# A minibinder against a Richelia SWIM-type protein

## The starting design

The starting design is a 75-residue helical minibinder with an acidic N-terminal loop. Its target is a SWIM-type domain-containing protein from unclassified Richelia, possibly a single domain of it.

Target sequence: MQVSSALQSQVLSRYVLRDILYTLGRMNWEYKYNVHDLEYEFWTTGVWVKQAGTIISYRAIAQYWKEAAINQTEQLPVDKVRGGWLVSSIQDFTKKYFVYFNQGKGWQCECMKHRCWSNRIPNELPQLYKALNNKIFCHHVAAAYLHRE

Starting binder sequence: NDDDDDFDDFDEEALKQEKLAMAFLEALIKDPPDLTKSDWEKFINKNFDPEMQKLALEDAEKVMRIKLKYKKKKQ

Predicted starting complex, target first:
């Protein structure tokens, strides 16, 4: 099944790729290339990066997004309510998203990112989904998870 | 204590398989130039579980096509 370019650009950009390469210690390409020169291609085991001469695993991509989501939760207001949590938008603290846990579907959030990724990643990027432990998350879900008890 | 919905559930064997696959594919990209298809299929079959065998084989074939294109361009 061919992965759409729109989903690919949501999970990986040249700047996200640079940050992942930094984390992995794969910086040799910087002697010749700028970030805008990076060419990459989604393969079955990972993402091939031409200028770095390396393949980035889907686990490395999943770890990046898990850490990004957690890093964005630190100051988000979370209100525990009946059946779940209300988590403020990072852009507008007066706007809130309902987060809940469903035994069949796992963690759920009303935000657009969670809806989009839940609908598309399992089918279009199955190896990324496996690397995410079959759980789609956004920073609202991460915030609710850290406040669960 | 049953926190079975933990985001940090971690499969060490799966990680070892993945690291080995990435190291193998990187090595194939850089060189050794004299490996036959049989040689790297043998390595894959010996070192990976069936799911990873399929994925690694597909990507190894992509690497070999890239190497053939590069070799023709230099000559």
């Amino acid at each position: 099944m061919q992965v759409s370019s729109a989903l690919q650009s949501q999970v990986l950009s040249r700047y996200v790729l640079r940050d992942i390469l930094y984390t992995l210690g794969r910086m040799n390409w910087e002697y010749k290339y700028n970030v805008h020169d990076l060419e990459y291609e989604f393969w079955t085991t990972g993402v091939w990066v031409k200028q770095a001469g390396t393949i980035i695993s889907y686990r490395a991509i999943a770890q990046y997004w898990k850490e990004a989501a957690i890093n964005q939760t630190e100051q988000l207001p979370v209100d525990k309510v009946r059946g779940g949590w209300l988590v403020s938008s990072i852009q507008d603290f007066t706007k809130k998203y309902f987060v809940y846990f469903n035994q069949g579907k796992g963690w759920q959030c009303e935000c657009m990112k969670h809806r989009c990724w839940s609908n598309r990643i399992p089918n279009e990027l199955p190896q990324l989904y496996k690397a995410l432990n079959n759980k789609i998350f956004c920073h609202h879900v991460a915030a609710a998870y850290l406040h669960r008890e | 204590n049953d926190d079975d919905d933990d985001f940090d559930d971690f499969d060490e064997e799966a990680l070892k398989q993945e690291k080995l696959a990435m190291a193998f594919l990187e090595a194939l990209i850089k060189d050794p130039p004299d490996l036959t298809k049989s040689d790297w299929e043998k390595f894959i079959n010996k070192n990976f579980d069936p799911e990873m065998q399929k994925l690694a084989l597909e990507d190894a074939e992509k690497v070999m096509r890239i190497k053939l294109k590069y070799k023709k361009k230099k000559q």

All structures and binding effects here are computed, and none has been measured.

Binder helix 1 lies along target T54, I55, S57 and R59, with M22, L25 and I29 meeting at target I55. Helix 3 covers target W43, T44 and T45. The binder's loop reaches a separate patch, where its F7 rests against target F137, V141 and Y145.

Mutations always refer to binder residues. Each variant is built on and compared with the reference, the best design up to that point.

## Contacts along the two faces

E26Q changes a helix 1 glutamate that forms a salt bridge with target R26 and a hydrogen bond with target T54. Predicted binding gets better, and this variant becomes the reference. Q26 gives up the salt bridge, keeps the T54 bond and adds one to the backbone of target I55. An amide can donate hydrogen bonds where a carboxylate cannot, which may suit this strand. Elsewhere, binder I29 gains target W48, while binder D5 loses target F101.

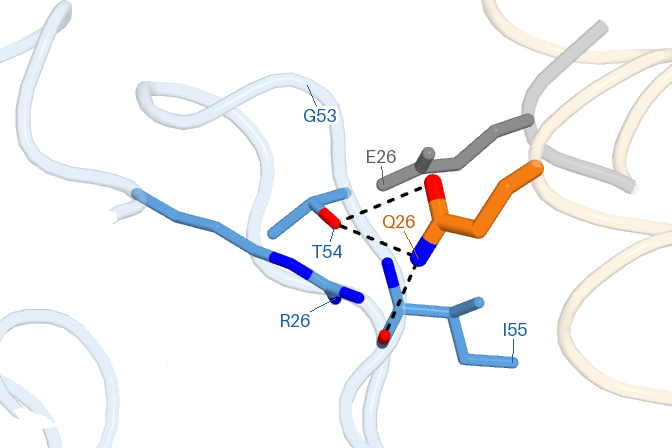
E26Q beside target R26, G53, T54 and I55, with the old side chain in gray, the new one in orange and target residues in blue. In every panel, a dashed line is a polar contact in that particular model; the text counts only contacts that most of the models share.

L55F replaces a helix 3 leucine that packs against target T44 and Q127 and makes a backbone hydrogen bond to T44. The mutation is predicted to harm binding and is dropped. F55 keeps those contacts and adds target P126, and binder F7 gains target K66, but binder E18 loses its salt bridge to target R59. The bulkier ring may shift the binder slightly.

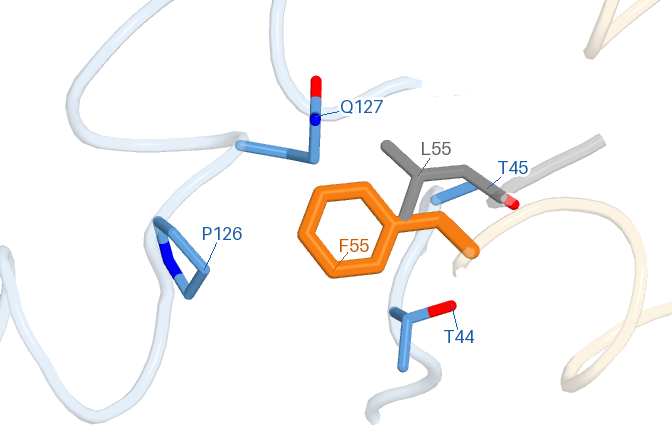
L55F beside target T44, T45, P126 and Q127.

F7L+D59E alters two sites. Binder F7 now sits against target F137, A142 and Y145. Binder D59 packs against target W43, T44 and T45 and hydrogen-bonds to the side chains and backbones of both threonines. According to the prediction, this variant binds far worse, so the reference stands. The model finds no reliable placement for it. Losing the ring or lengthening the closely fitted acid could each be responsible.

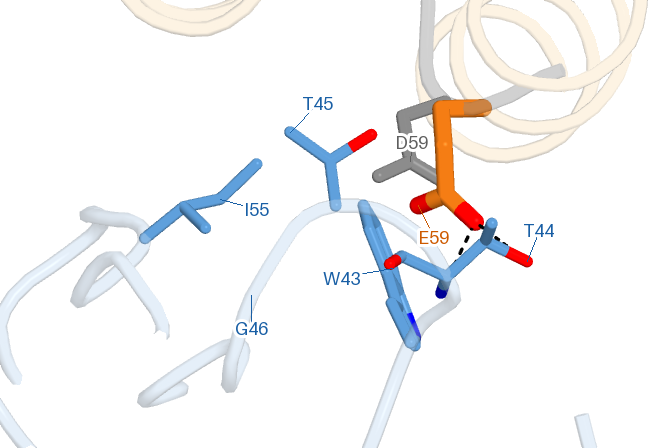
D59E beside target W43, T44, T45, G46 and I55.

Q26F replaces the glutamine bonded to target T54 and the I55 backbone. The binder is expected to be far inferior to the reference, which stays. Its position on the target becomes uncertain. Unlike glutamate or glutamine, phenylalanine has no side-chain group to hydrogen-bond with the strand, a likely cause.

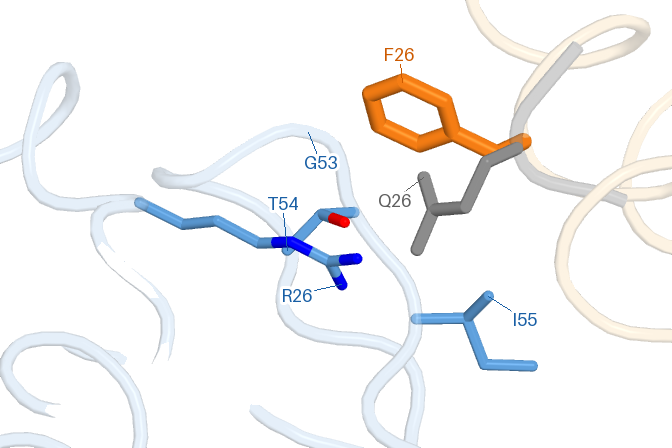
Q26F beside target R26, G53, T54 and I55.

## The helical body and interface edges

W40Y changes a helix 2 residue with no lasting target contact. Modelled binding improves, and the mutation is carried forward. Y40 also stays clear of the target, so contacts do not explain the gain.

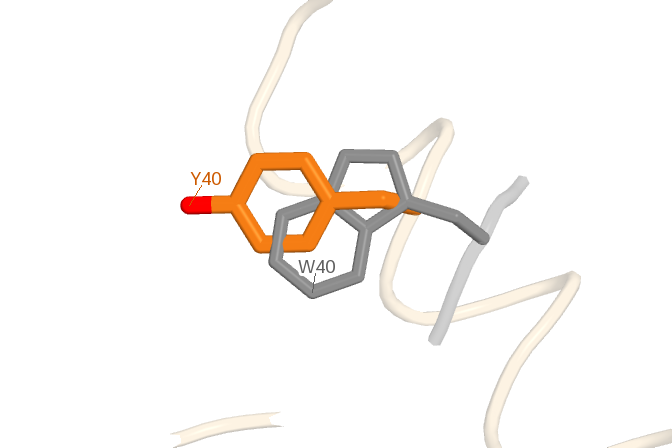
W40Y, with no target residue close enough to be drawn.

E18R reverses the charge of a helix 1 residue that hydrogen-bonds to target S57 and pairs with target R59. The computed effect is very harmful, and E18 is retained. No dependable complex emerges, plausibly because an attraction to R59 becomes a repulsion between arginines.

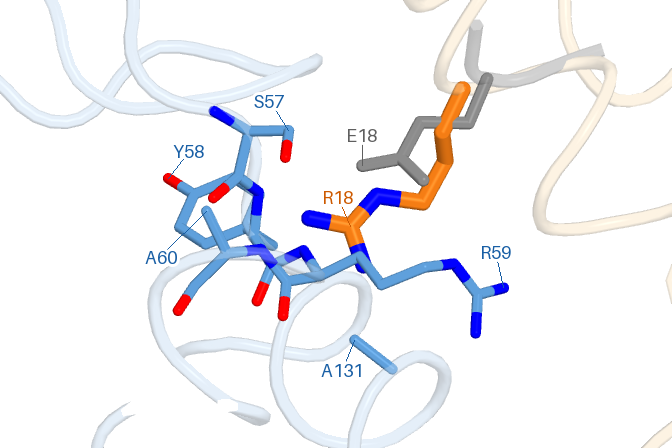
E18R, with the variant laid onto the earlier design's pose, beside target S57, Y58, R59, A60 and A131.

D9N neutralizes a loop residue whose backbone hydrogen-bonds to target N133. The variant is predicted to bind about as well as the reference and is not adopted. The bond survives, as one might expect of a backbone contact.

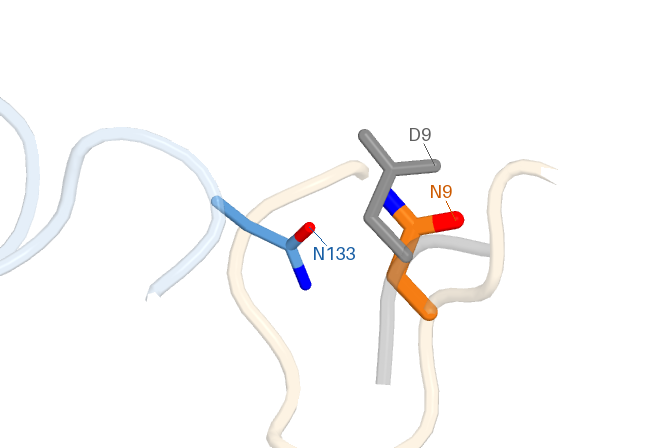
D9N beside target N133.

V63I enlarges a helix 3 residue that leans on target W43. In the model, binding is on par with the reference, so valine stays. I63 meets the same tryptophan, and binder D6 picks up target K135. The extra carbon apparently adds little.

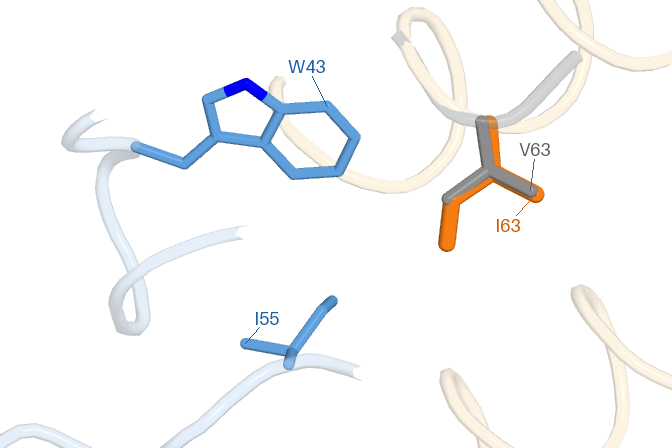
V63I beside target W43 and I55.

## The N-terminal loop and helix 3

D4F+D5Y replaces two loop aspartates. D4 has no stable target contact, while D5 touches target F101 in the current reference. Predicted binding gets better, making this the new reference. F4 nestles among target I70, F137, V141, A142 and Y145, and its backbone hydrogen-bonds to target K66. Y5 packs against target W107, K135 and F137 and bonds to the W107 backbone.

The surrounding loop adjusts too: binder N1 reaches target L146, binder D3 bonds to target Y145, and binder F7 gains target A62. Rings probably suit this largely hydrophobic patch better than carboxylates, though neither mutation is tested alone.

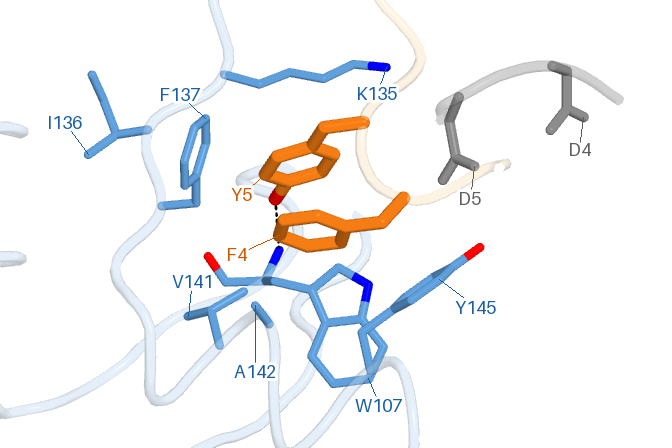
D4F+D5Y, with the old binder laid onto the new pose, beside target W107, K135, F137, V141, A142 and Y145.

D9N+D59E combines changes to D9, which now only grazes target N133, and D59, still bonded to target T44 and T45. The pair is predicted to be very damaging and is discarded. The model cannot settle on a binding position. D9N alone made little difference on an earlier reference, and both variants containing D59E fare badly, so suspicion falls on the longer acid overshooting the threonines.

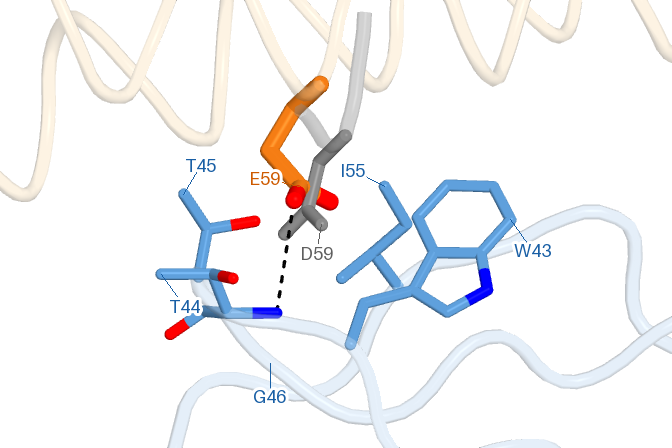
D59E beside target W43, T44, T45, G46 and I55.

V63Y+Y70E changes two helix 3 residues: V63, against target W43, and Y70, which just brushes target K50. According to the prediction, this variant binds better, and it becomes the reference. Y63 spans target W43 and W48, while E70 forms a salt bridge with K50. Binder I29 gains target G53, whereas binder I66 loses W43 and binder N1 loses target L146. Broader aromatic packing could reach what isoleucine did not, and the charge pair could also help, but their shares cannot be separated.

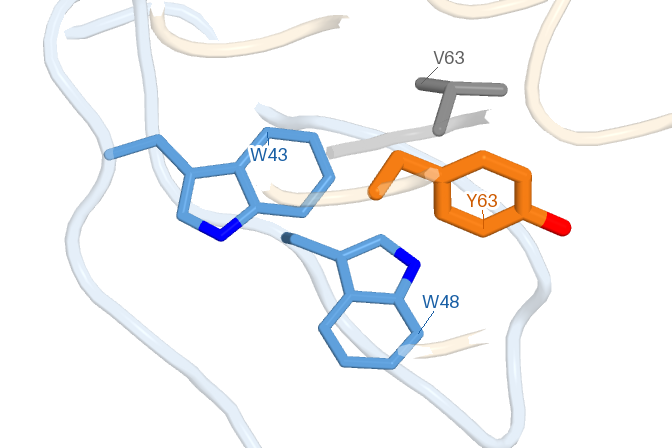
V63Y beside target W43 and W48.

## Helix 1 and other binder positions

I29L reshapes a helix 1 residue that fits against target W43, W48, G53 and I55. The binder is expected to be far inferior, so I29 stays. L29 touches only target G53 and T54. The loop also changes: binder F4 loses target I70, and binder Y5 trades target W107 and K135 for K66. The two side chains are the same size, which suggests that the branching position matters here.

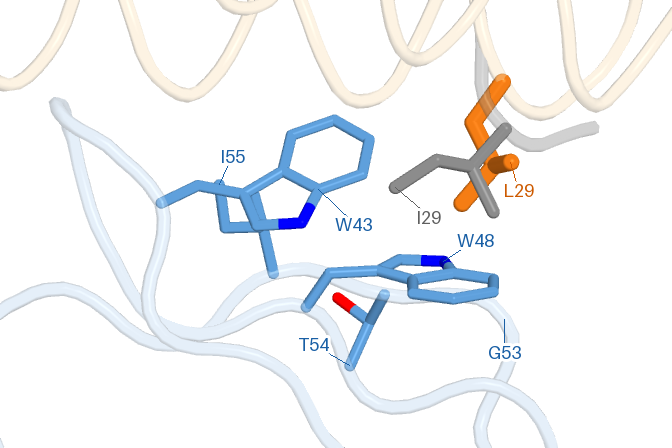
I29L beside target W43, W48, G53, T54 and I55.

L28M changes the neighboring leucine, which makes no persistent target contact. Computed binding gets much worse, and the mutation is dropped. M28 makes no such contact either. Disturbed packing within the binder is possible, but the interface offers no explanation.

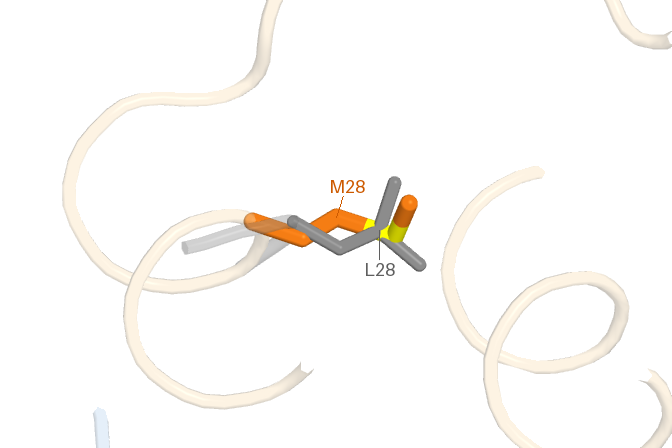
L28M, with no target residue close enough to be drawn.

A14Q lengthens a helix 1 residue that does not regularly touch the target. The mutation is essentially inconsequential for predicted binding and is not kept. Q14 reaches target K130, but this peripheral contact seems to be worth little.

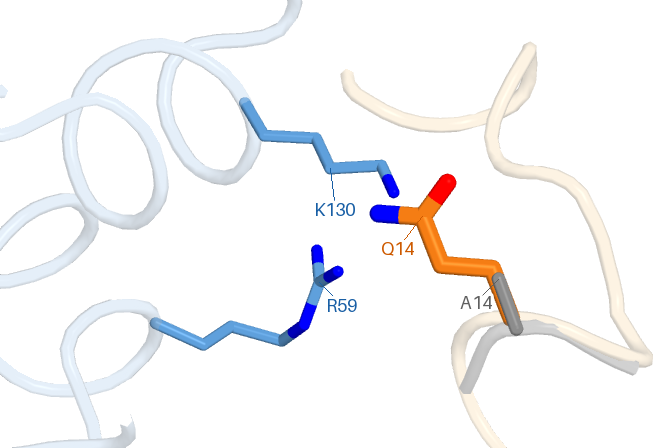
A14Q beside target R59 and K130.

A23E adds a charge at another helix 1 position lacking a firm target contact. The variant is predicted to bind worse, so alanine remains. E23 gains no target partner, and the contacts leave the decline unexplained.

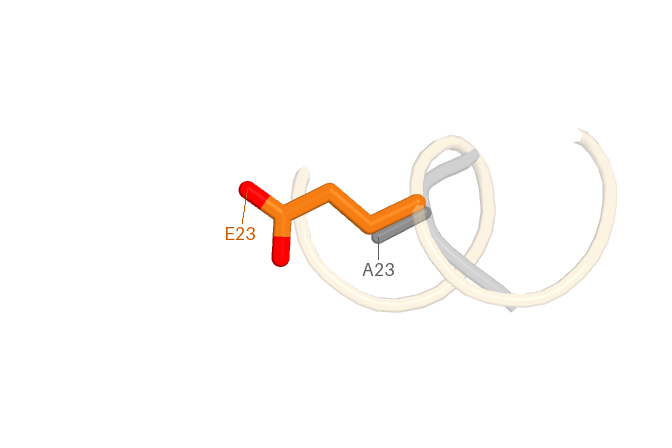
A23E, with no target residue close enough to be drawn.

D6N neutralizes a loop aspartate that skims target K66 and N133. Modelled binding is inferior to that of the reference, which stands. N6 makes the same faint contacts, so a lost attraction to the lysine is only a tentative explanation.

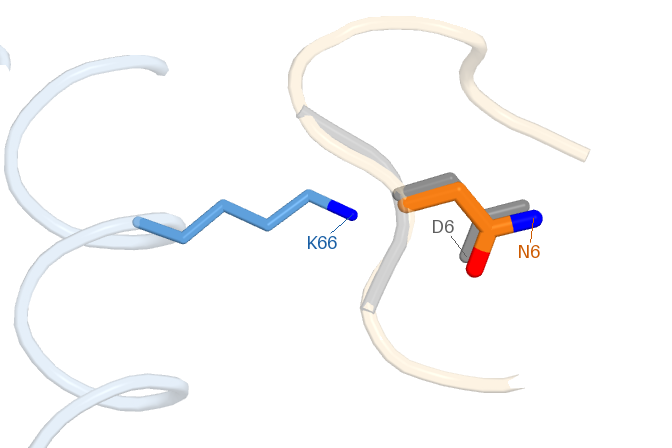
D6N beside target K66.

I29L+R65K changes the isoleucine against target W43, W48, G53 and I55, along with a helix 3 arginine that has no settled target contact. Predicted binding gets much worse, and neither mutation is kept. The complex cannot be placed reliably. I29L alone already causes a large drop, leaving the role of R65K unknown.

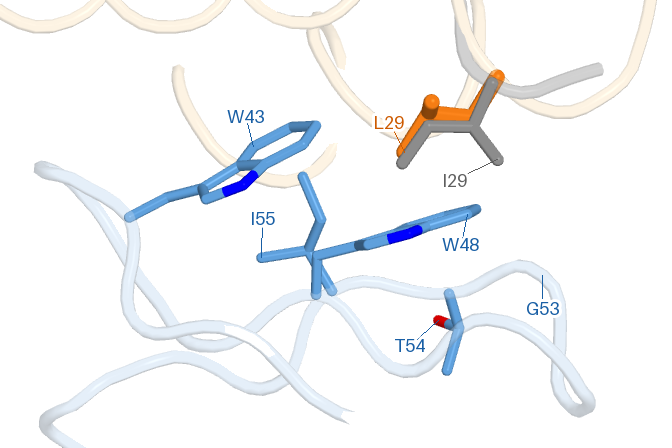
I29L beside target W43, W48, G53, T54 and I55.

## The resulting interface

The best design carries D4F+D5Y+E26Q+W40Y+V63Y+Y70E. It is predicted to bind far better than the starting design, with a confidently modelled interface.

Final binder sequence: NDDFYDFDDFDEEALKQEKLAMAFLQALIKDPPDLTKSDYEKFINKNFDPEMQKLALEDAEKYMRIKLKEKKKKQ

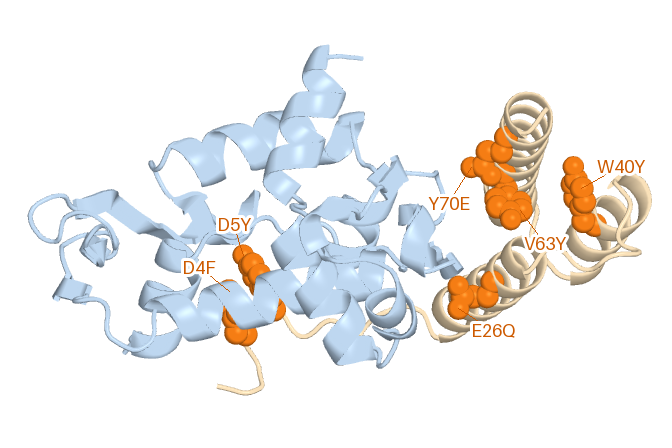
The final complex, with the target in pale blue, the binder in pale orange and side chains that differ from the start as orange spheres.

## What the target favors

The predictions favor hydrophobic cover on two target patches. Binder F4 and Y5, supported as a pair, cover the one around target W107, F137 and Y145. Binder I29 and Y63 cover target W43 and W48, with Y63 supported only together with E70 opposite target K50. Binder M22 and L25 pack against target T45 and I55 but are untested.

Polar positions appear to need a close match: an amide at binder 26 for target T54 and the I55 backbone, an acid at binder 18 for target R59, and probably the short aspartate at binder 59 for target T44 and T45. The models also prefer binder D6, A23, L28 and Y40 to the alternatives tried, for reasons the contacts leave unclear.

The predictions argue against phenylalanine at binder 26 or 55, arginine at 18, leucine at 29 and probably glutamate at 59. An added contact is not sufficient by itself, as L55F and A14Q each gain one without improving predicted binding.